# Mutations in a helical minibinder against a PTS system IIA component

A phenylalanine at the tip of an acidic tail was the most distinctive residue of the site studied on the target, the fructoselysine and glucoselysine-specific PTS system IIA component from Breznakia.

Target sequence: MRHYIIASHGTFAKGIYESIKIIIGEQENVTIINGYVEDTNIEKQVKDAFDSISDDAEIIALTDVFGGSVNNEFMKCVGKENYYLVTGMNLPLLMQIFLADPSVDIATTLDQITSSVDTAPKFCNKLFEDVNDDDEF

Starting minibinder, 71 residues: STLPIRQALLKLAHAADSPEAHALVRELVRLLNAGDIKGMERATKEAIARVTSPRQLRYYERALRVLERNQ

Modelled complex:
């Protein structure tokens, strides 16, 4: 079973998950970490989150900025079995992760999603010059 | 494989522009997670019958075709 941890500096993790709920509905097995809001001990928040998750779960951790203190806490677990970490999260990325086929290998899925132009930020002024008949975004 | 269905659902999610469109996406996600593909077809057909947006209608019709082909 997949378990998602969404973690950020401040309430971004809560905010981006509120957007997910509006668009695709409530998701199961989600833990939100809003770092540095009231509790400044990010290490304890992360440890408590991991301790609350079943030992046999696949854990997909999603963080705000590469190399930030929140991301660094989750980097300590990279290389453990059934643990996957993505950083630089945005709404298109999260939608694709939550809608991914759970029977497909998660490492392959995450590699594809993080490499896709569909999840990258877009400079829309440039896209305006390239009109397309497809219903692209 | 449910991949084509999930891709269609992602396109619906991106295109949703009203409370009704968002409600359809949420219902389809719930039905997909329950493995109820026939329920997804019924919900999409019902949405097609009620939709007033030509843009949303095109997305709904495309999604229905994917659902019908991937039974």
């Amino acid at each position: 079973m997949r378990h998602y941890i969404i973690a950020s500096h401040g309430t971004f993790a809560k905010g981006i998950y509120e957007s997910i709920k509006i668009i695709i509905g409530e998701q199961e097995n989600v833990t939100i970490i809003n770092g540095y809001v009231e509790d400044t001990n990010i290490e304890k928040q992360v440890k408590d989150a991991f301790d609350s998750i079943s030992d046999d779960a696949e854990i997909i951790a999603l963080t705000d900025v590469f190399g930030g203190s929140v991301n660094n806490e989750f980097m300590k677990c990279v290389g453990k079995e059934n643990y996957y970490l993505v950083t630089g999260m945005n709404l298109p990325l999260l939608m694709q992760i939550f809608l991914a086929d759970p029977s497909v290998d998660i490492a392959t899925t995450l590699d594809q999603i993080t490499s896709s132009v569909d999840t990258a930020p877009k400079f829309c002024n440039k896209l305006f010059e390239d009109v397309n008949d497809d219903d692209e975004f | 494989s449910t991949l084509p269905i999930r891709q269609a659902l992602l396109k619906l999610a991106h295109a949703a522009d009203s409370p009704e469109a968002h409600a359809l996406v949420r219902e389809l996600v719930r039905l997909l997670n329950a493995g109820d593909i026939k329920g997804m077809e019924r919900a999409t057909k019902e949405a097609i019958a009620r939709v007033t947006s030509p843009r949303q209608l095109r997305y709904y019709e495309r999604a229905l075709r994917v659902l019908e082909r991937n039974q």

All structures and binding outcomes described here were computed, and none was measured. In each round, a script mutated the best binder so far, called the template.

## Round 1: p.Leu3Gln/p.His14Ile

In binder helix 1, Leu3 grazed target Asp101 and His14 rested against target Met95. Given these mutations, the variant was expected to surpass the starting design in binding, and it became the template. Gln3 brushed target Asp101 and Val104, while Ile14 only grazed Met95. Such light contacts did not explain the gain.

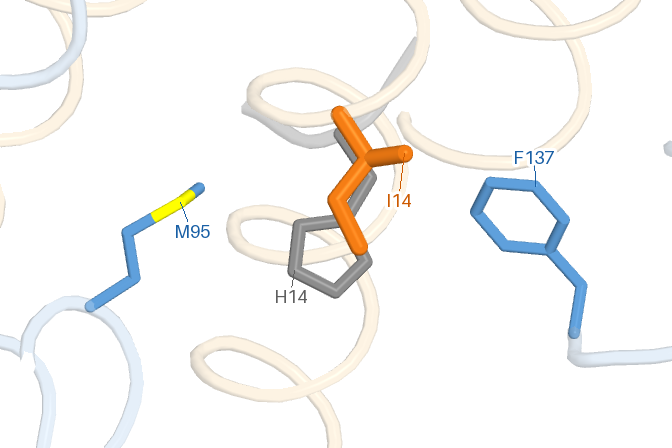
Binder p.His14Ile near target Met95 and Phe137, with the old side chain gray, the new one orange and target residues blue. Throughout, dashed lines are the polar contacts of just the one model drawn; the text goes by what most predictions agree on, which may be fewer bonds.

## Round 2: p.Thr2Ser/p.Arg6Asp/p.Val29Ile

Thr2 hydrogen-bonded to target Asp101, Arg6 bonded to the target backbone at Leu99 and Ala100, and Val29 grazed target Ile24 and Leu99. Following the mutations, predicted binding was far worse than the template's. No reliable pose emerged; Asp6 may have been repelled by target Asp101.

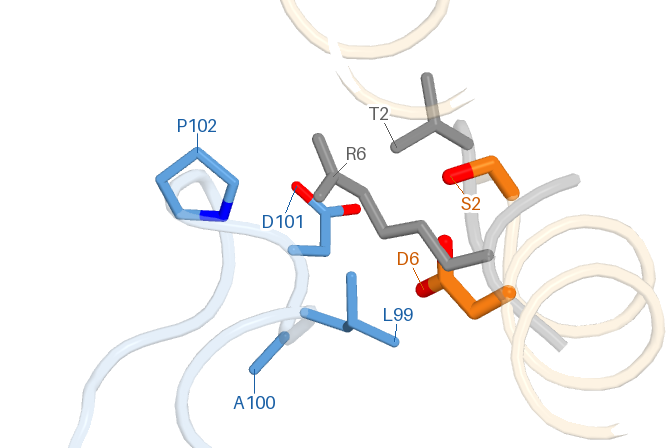
Binder p.Thr2Ser/p.Arg6Asp with target Leu99 to Pro102.

## Round 3: p.Arg26Met/p.Tyr59Phe/p.Arg62Lys

Arg26, in helix 2, hydrogen-bonded to the backbone of target Ile22 and lay against Ile24 and Gly25. In helix 4, Tyr59 met target Phe137 and Arg62 had no steady partner. The mutations rendered the modelled binder far less sticky. Its placement became uncertain, perhaps because methionine cannot donate arginine's hydrogen bond.

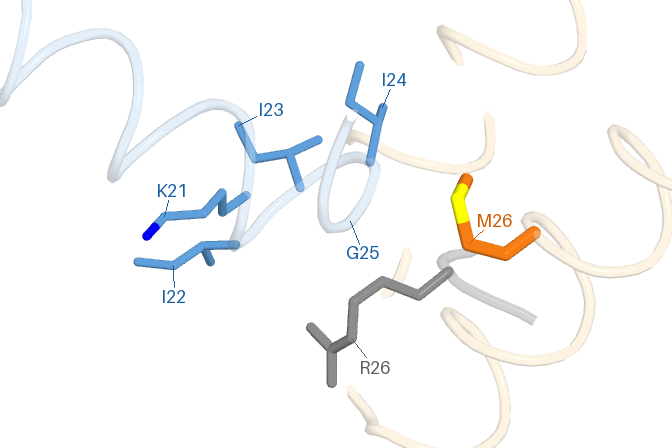
Binder p.Arg26Met with target Lys21 to Gly25.

## Round 4: p.Val29Ala/p.Arg58Ile/p.Ala63Ser

Val29, in helix 2, lightly touched target Ile24 and Leu99; Arg58 and Ala63, in helix 4, made no lasting contact. The variant was expected to fall short of the template in binding. Ala29 kept the same light contacts and the others gained none, leaving the decline unexplained.

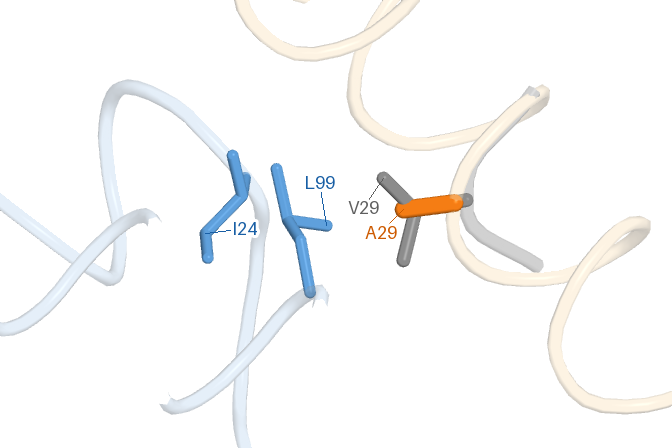
Binder p.Val29Ala with target Ile24 and Leu99.

## Round 5: p.Ile14Tyr/p.Val29Ala

Ile14 skimmed target Met95, as Val29 did target Ile24 and Leu99. After mutation, the target was predicted to be bound far worse than by the template. No dependable pose was found. Tyrosine may have been too bulky, although Ala29, shared with the previous round, was also suspect.

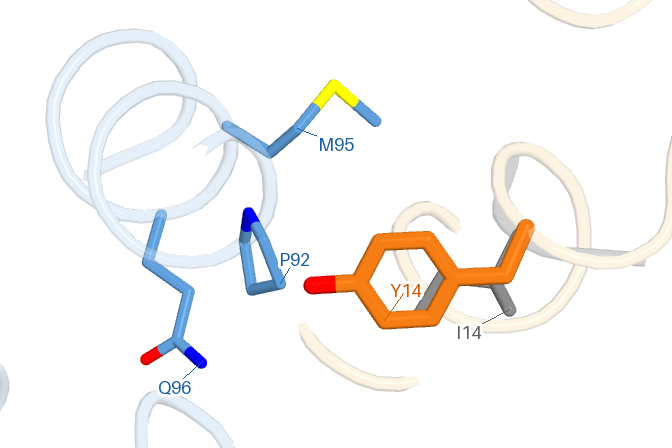
Binder p.Ile14Tyr with target Pro92, Met95 and Gln96.

## Round 6: p.Ala8Asn/p.Arg26Met/p.Tyr59Lys

Ala8, in helix 1, had no steady partner, whereas Arg26 held the target's Ile22 backbone and Tyr59 lay against target Phe137. The mutations made the binder far less sticky in the prediction. The pose was unresolved, plausibly because a hydrogen bond and an aromatic contact were removed together.

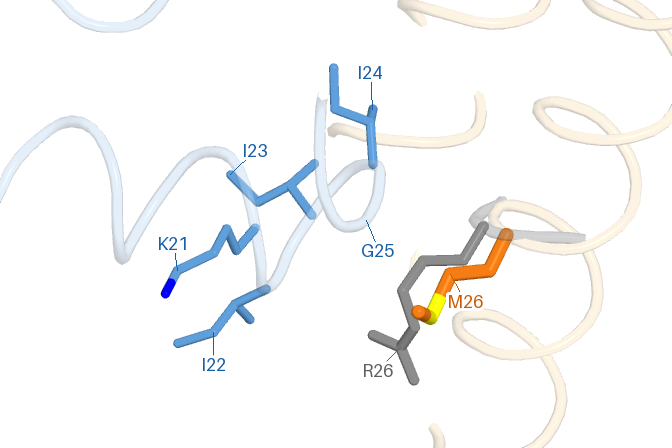
Binder p.Arg26Met beside target Ile22, Ile24 and Gly25.

## Round 7: p.Ala8Gly/p.Arg42Glu

Neither Ala8 nor Arg42, in helix 3, consistently touched the target. Given these mutations, the variant was expected to roughly equal the template in binding, and the template was kept. The new residues also stayed off the interface, which probably explained why even a charge reversal was tolerated.

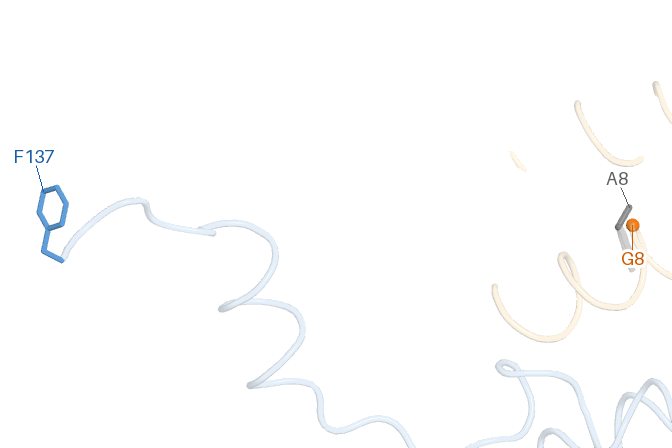
Binder p.Ala8Gly with target Phe137.

## Round 8: p.Arg6Trp/p.Leu10Phe/p.Arg26Met

Both arginines bonded to the target backbone, and Leu10 nestled against target Met95, Gln96 and Leu99. Following the mutations, computed binding was far worse than the template's. The binder could not be placed reliably. Lost hydrogen bonds or crowding by the larger rings could have been responsible.

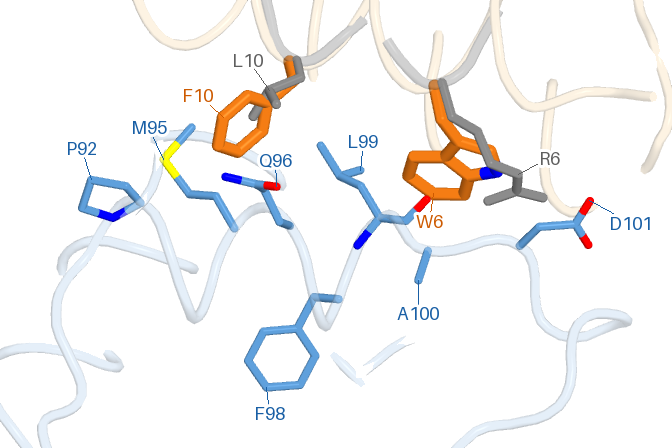
Binder p.Arg6Trp/p.Leu10Phe laid onto the template's pose, near target Met95, Gln96, Leu99 and Asp101.

## Round 9: p.Arg6His/p.Val25Leu

Arg6 bonded to the backbone of target Leu99 and Ala100, while Val25, in helix 2, sat against target Ile24. The pair of mutations left the modelled binder less sticky than the template. Without a trustworthy pose, histidine's shorter reach could not be separated from leucine's extra bulk as a cause.

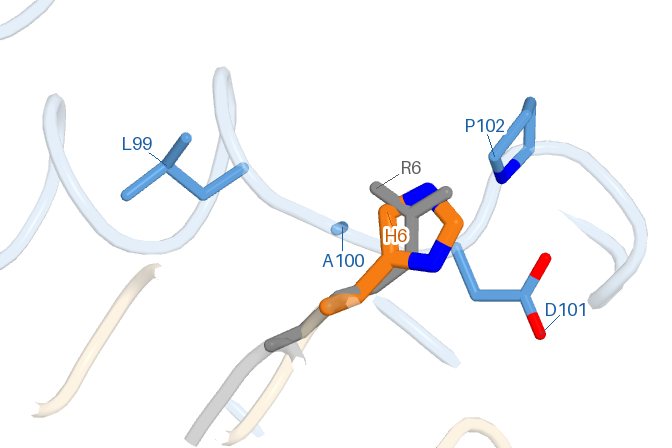
Binder p.Arg6His with target Leu99 to Pro102.

## Round 10: p.Arg6His/p.Leu10Ala/p.Asn33Arg

Arg6 held the same backbone bonds, Leu10 contacted target Met95, Gln96 and Leu99, and Asn33, in helix 2, lacked a steady partner. The variant was expected to far surpass the template in binding, and it became the new template.

His6 lay against target Ala100, Asp101 and Pro102, and Ala10 against Gln96 and Leu99. Arg33 hydrogen-bonded to target Gln27 and the Phe98 backbone. Elsewhere, binder Gln3 gained a backbone hydrogen bond to target Asp101 and contact with Val104, and binder Lys11 formed a salt bridge with target Asp118. Smaller side chains may have let helix 1 settle while Arg33 added an anchor, but no mutation was tested alone.

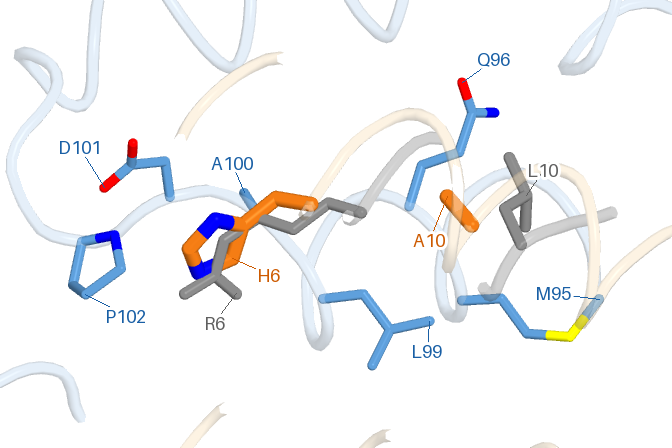
Binder p.Arg6His/p.Leu10Ala with target Met95, Gln96 and Leu99 to Pro102.

## Round 11: p.Lys11Ile/p.Arg26Glu

Lys11 paired with target Asp118 and touched Phe137; Arg26 still held the target's Ile22 backbone. After mutation, the target was predicted to be bound far worse than by the new template. No clear pose remained, perhaps because neither replacement could supply the original polar interaction.

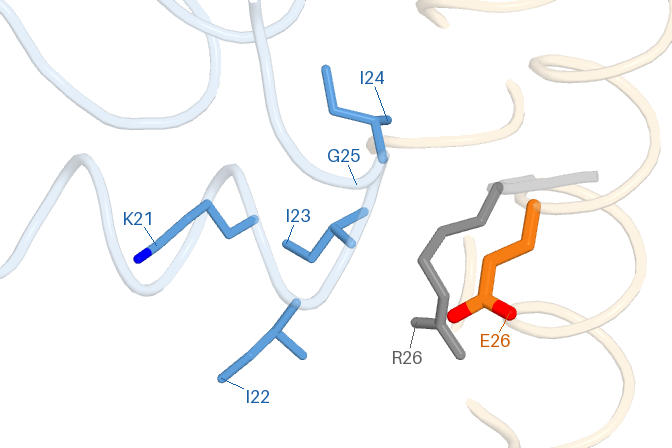
Binder p.Arg26Glu with target Lys21 to Gly25.

## Round 12: p.Ser1Asp/p.Arg26Glu

Ser1, at the binder's amino terminus, only grazed target Asp101, while Arg26 bonded to target Ile22. The mutations rendered the binder far less sticky in the model. Its position was undetermined. Ser1's marginal role pointed toward Arg26 as the important loss, although repulsion between Asp1 and target Asp101 remained possible.

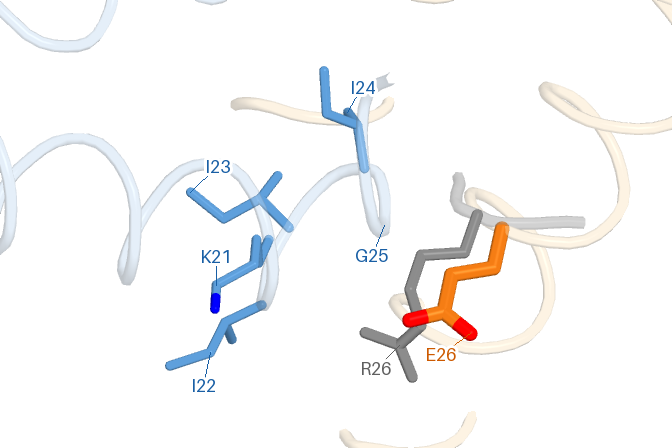
Binder p.Arg26Glu beside target Ile22, Ile24 and Gly25.

## Round 13: p.Ala13Lys/p.Arg26Thr

Ala13, in helix 1, brushed target Ile23, Ile24, Met95 and Leu99, and Arg26 reached the target's Ile22 backbone. Given these mutations, binding was expected to fall far short of the template's. No pose was secure. Lysine probably suited those hydrophobic surroundings poorly, and threonine was likely too short to replace arginine.

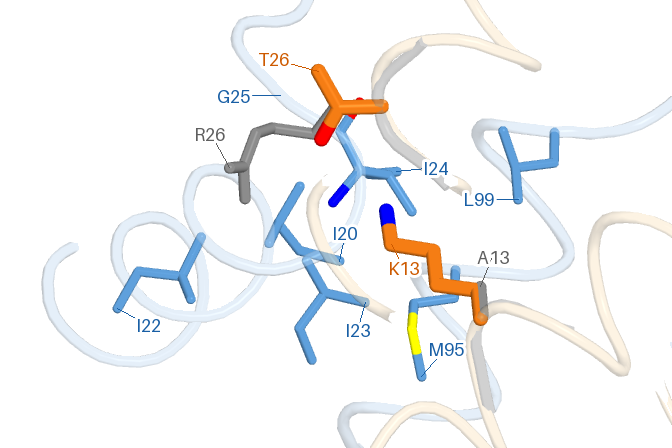
Binder p.Ala13Lys/p.Arg26Thr laid onto the template's pose, near target Ile22 to Gly25, Met95 and Leu99.

## Round 14: p.Arg26Glu/p.Tyr59Lys

Arg26 engaged target Ile22, and Tyr59 now hydrogen-bonded to target Asp134 besides touching Phe137. Following their replacement, predicted binding was far worse than the template's. The complex was again uncertain. Glutamate cannot donate a hydrogen bond to a backbone carbonyl, and losing the tyrosine may have compounded the cost.

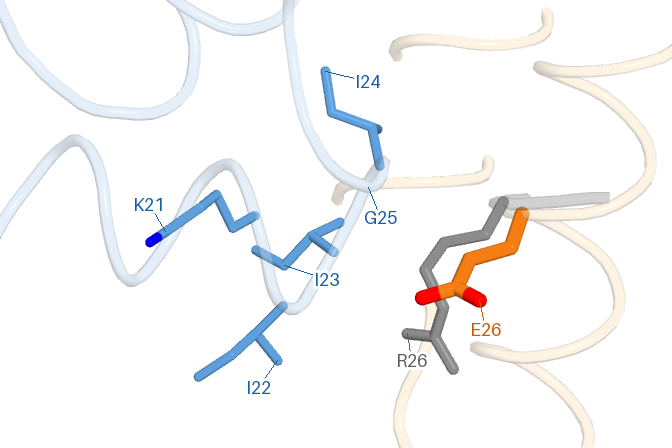
Binder p.Arg26Glu alongside target Lys21 to Gly25.

## Round 15: p.Ala8Gly/p.Val25Leu/p.Arg50Lys

In this template, Ala8 rested on target Phe137 and Val25 on target Ile24; Arg50, in helix 3, had no steady contact. The mutations made the modelled binder far less sticky. Gly8 lost Phe137, Leu25 reached target Ile23 as well as Ile24, and Lys50 remained unengaged. Binder Lys11 also lost Phe137, and binder Ile14 lost target Pro92 and Met95. Flexible glycine or the larger leucine may have unsettled helix 1.

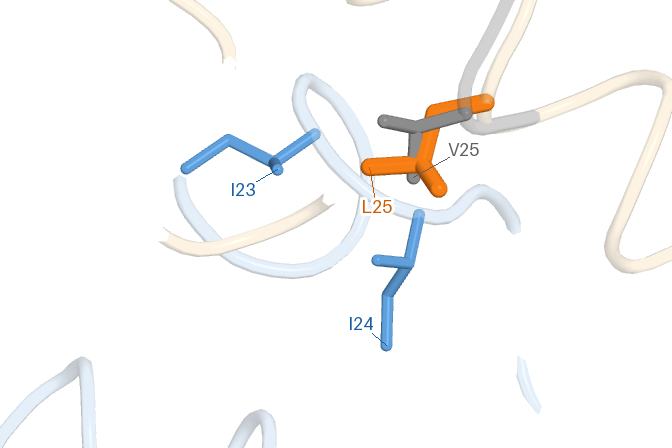
Binder p.Val25Leu with target Ile23 and Ile24.

## Round 16: p.Ala8Gly/p.His22Met/p.Val25Leu

Ala8 met target Phe137, while His22 and Val25, in helix 2, met target Ile23 and Ile24, respectively. The variant was expected to fall far below the template in binding. Met22 added target Ile22 and Leu25 added Ile23, but Gly8 disengaged, binder Leu9 lost target Leu99, and binder Ile14 lost target Pro92 and Met95. Extra contact along helix 2 apparently did not compensate for losses along helix 1.

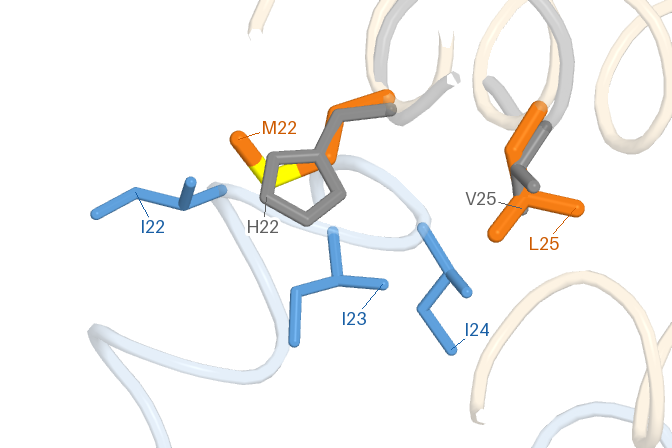
Binder p.His22Met/p.Val25Leu with target Ile22 to Ile24.

## Round 17: p.Ala8Gly/p.His22Met/p.Ala63Phe

Ala8 touched target Phe137, His22 touched target Ile23, and Ala63 had no regular partner. After mutation, the target was predicted to be bound worse than by the template. Gly8 and Phe63 only grazed Phe137, Met22 lay against target Ile22 and Ile23, and binder Leu9 lost target Leu99. The decline was milder than in round 16, suggesting that Leu25 had contributed there, although Phe63 confounded the comparison.

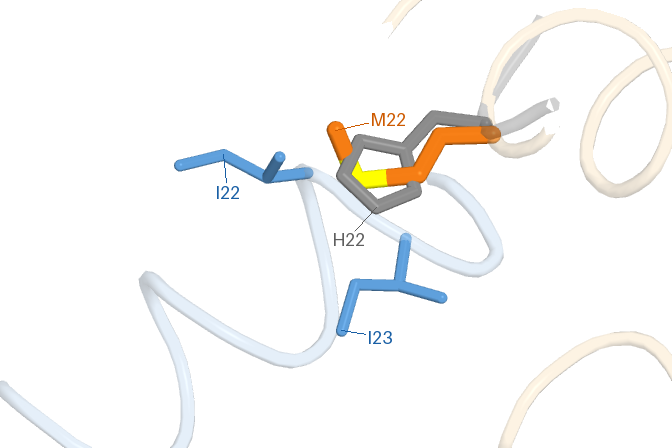
Binder p.His22Met with target Ile22 and Ile23.

## Round 18: p.Lys11Phe/p.Arg26Glu

Lys11 bridged to target Asp118 and leaned on Phe137, while Arg26 bonded to target Ile22. The mutations rendered the binder far less sticky in the prediction. No credible pose resulted; an aromatic ring near Phe137 apparently could not offset the removal of both polar interactions.

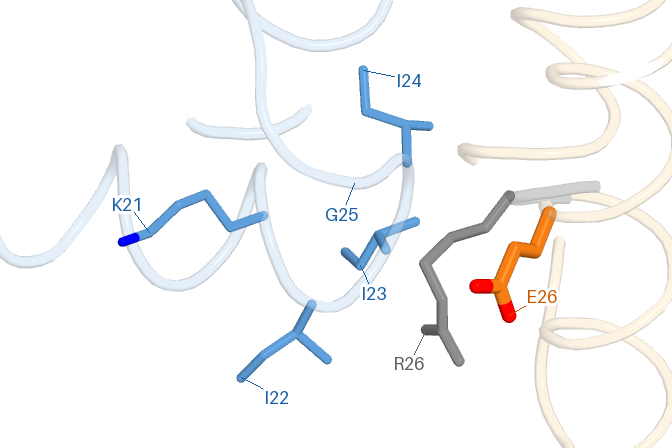
Binder p.Arg26Glu near target Ile22, Ile24 and Gly25.

## Final design: p.Leu3Gln/p.Arg6His/p.Leu10Ala/p.His14Ile/p.Asn33Arg

The best design combined the mutations of rounds 1 and 10 and was predicted to bind far better than the start, with a confidently modelled interface.

Final sequence: STQPIHQALAKLAIAADSPEAHALVRELVRLLRAGDIKGMERATKEAIARVTSPRQLRYYERALRVLERNQ

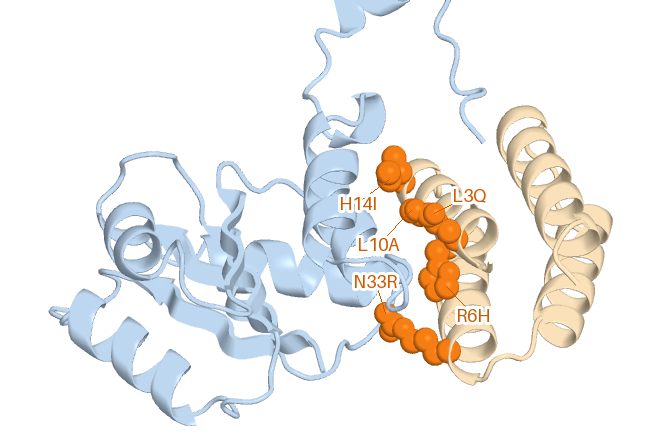
The final complex, with the target pale blue, the binder pale orange and side chains differing from the start as orange spheres.

## What the predictions favored

On binder helix 2, the predictions favored long hydrogen-bond donors: Arg26 for the target's Ile22 backbone, and Arg33 for target Gln27 and the Phe98 backbone. Every variant lacking Arg26 fared far worse, although each carried other mutations. Valines at 25 and 29 suited target Ile24 and Leu99.

On helix 1, the favored combination placed polar Thr2, Gln3 and His6 around target Asp101, Leu9 and small Ala10 against target Leu99, and aliphatic Ile14 against target Pro92 and Met95. Positive Lys11 paired with target Asp118. The target's acidic tail and its Phe137 were met by binder Ala8, Lys11, Tyr59 and Arg62.

The predictions argued against acidic residues near target Asp101 and against Met, Glu or Thr at binder position 26. Also disfavored were large rings at 10 and 14, hydrophobic residues at 11, lysine at 13, leucine at 25, alanine at 29, and glycine at 8 once that position touched Phe137. Each of these cautions was inferred from combined mutations.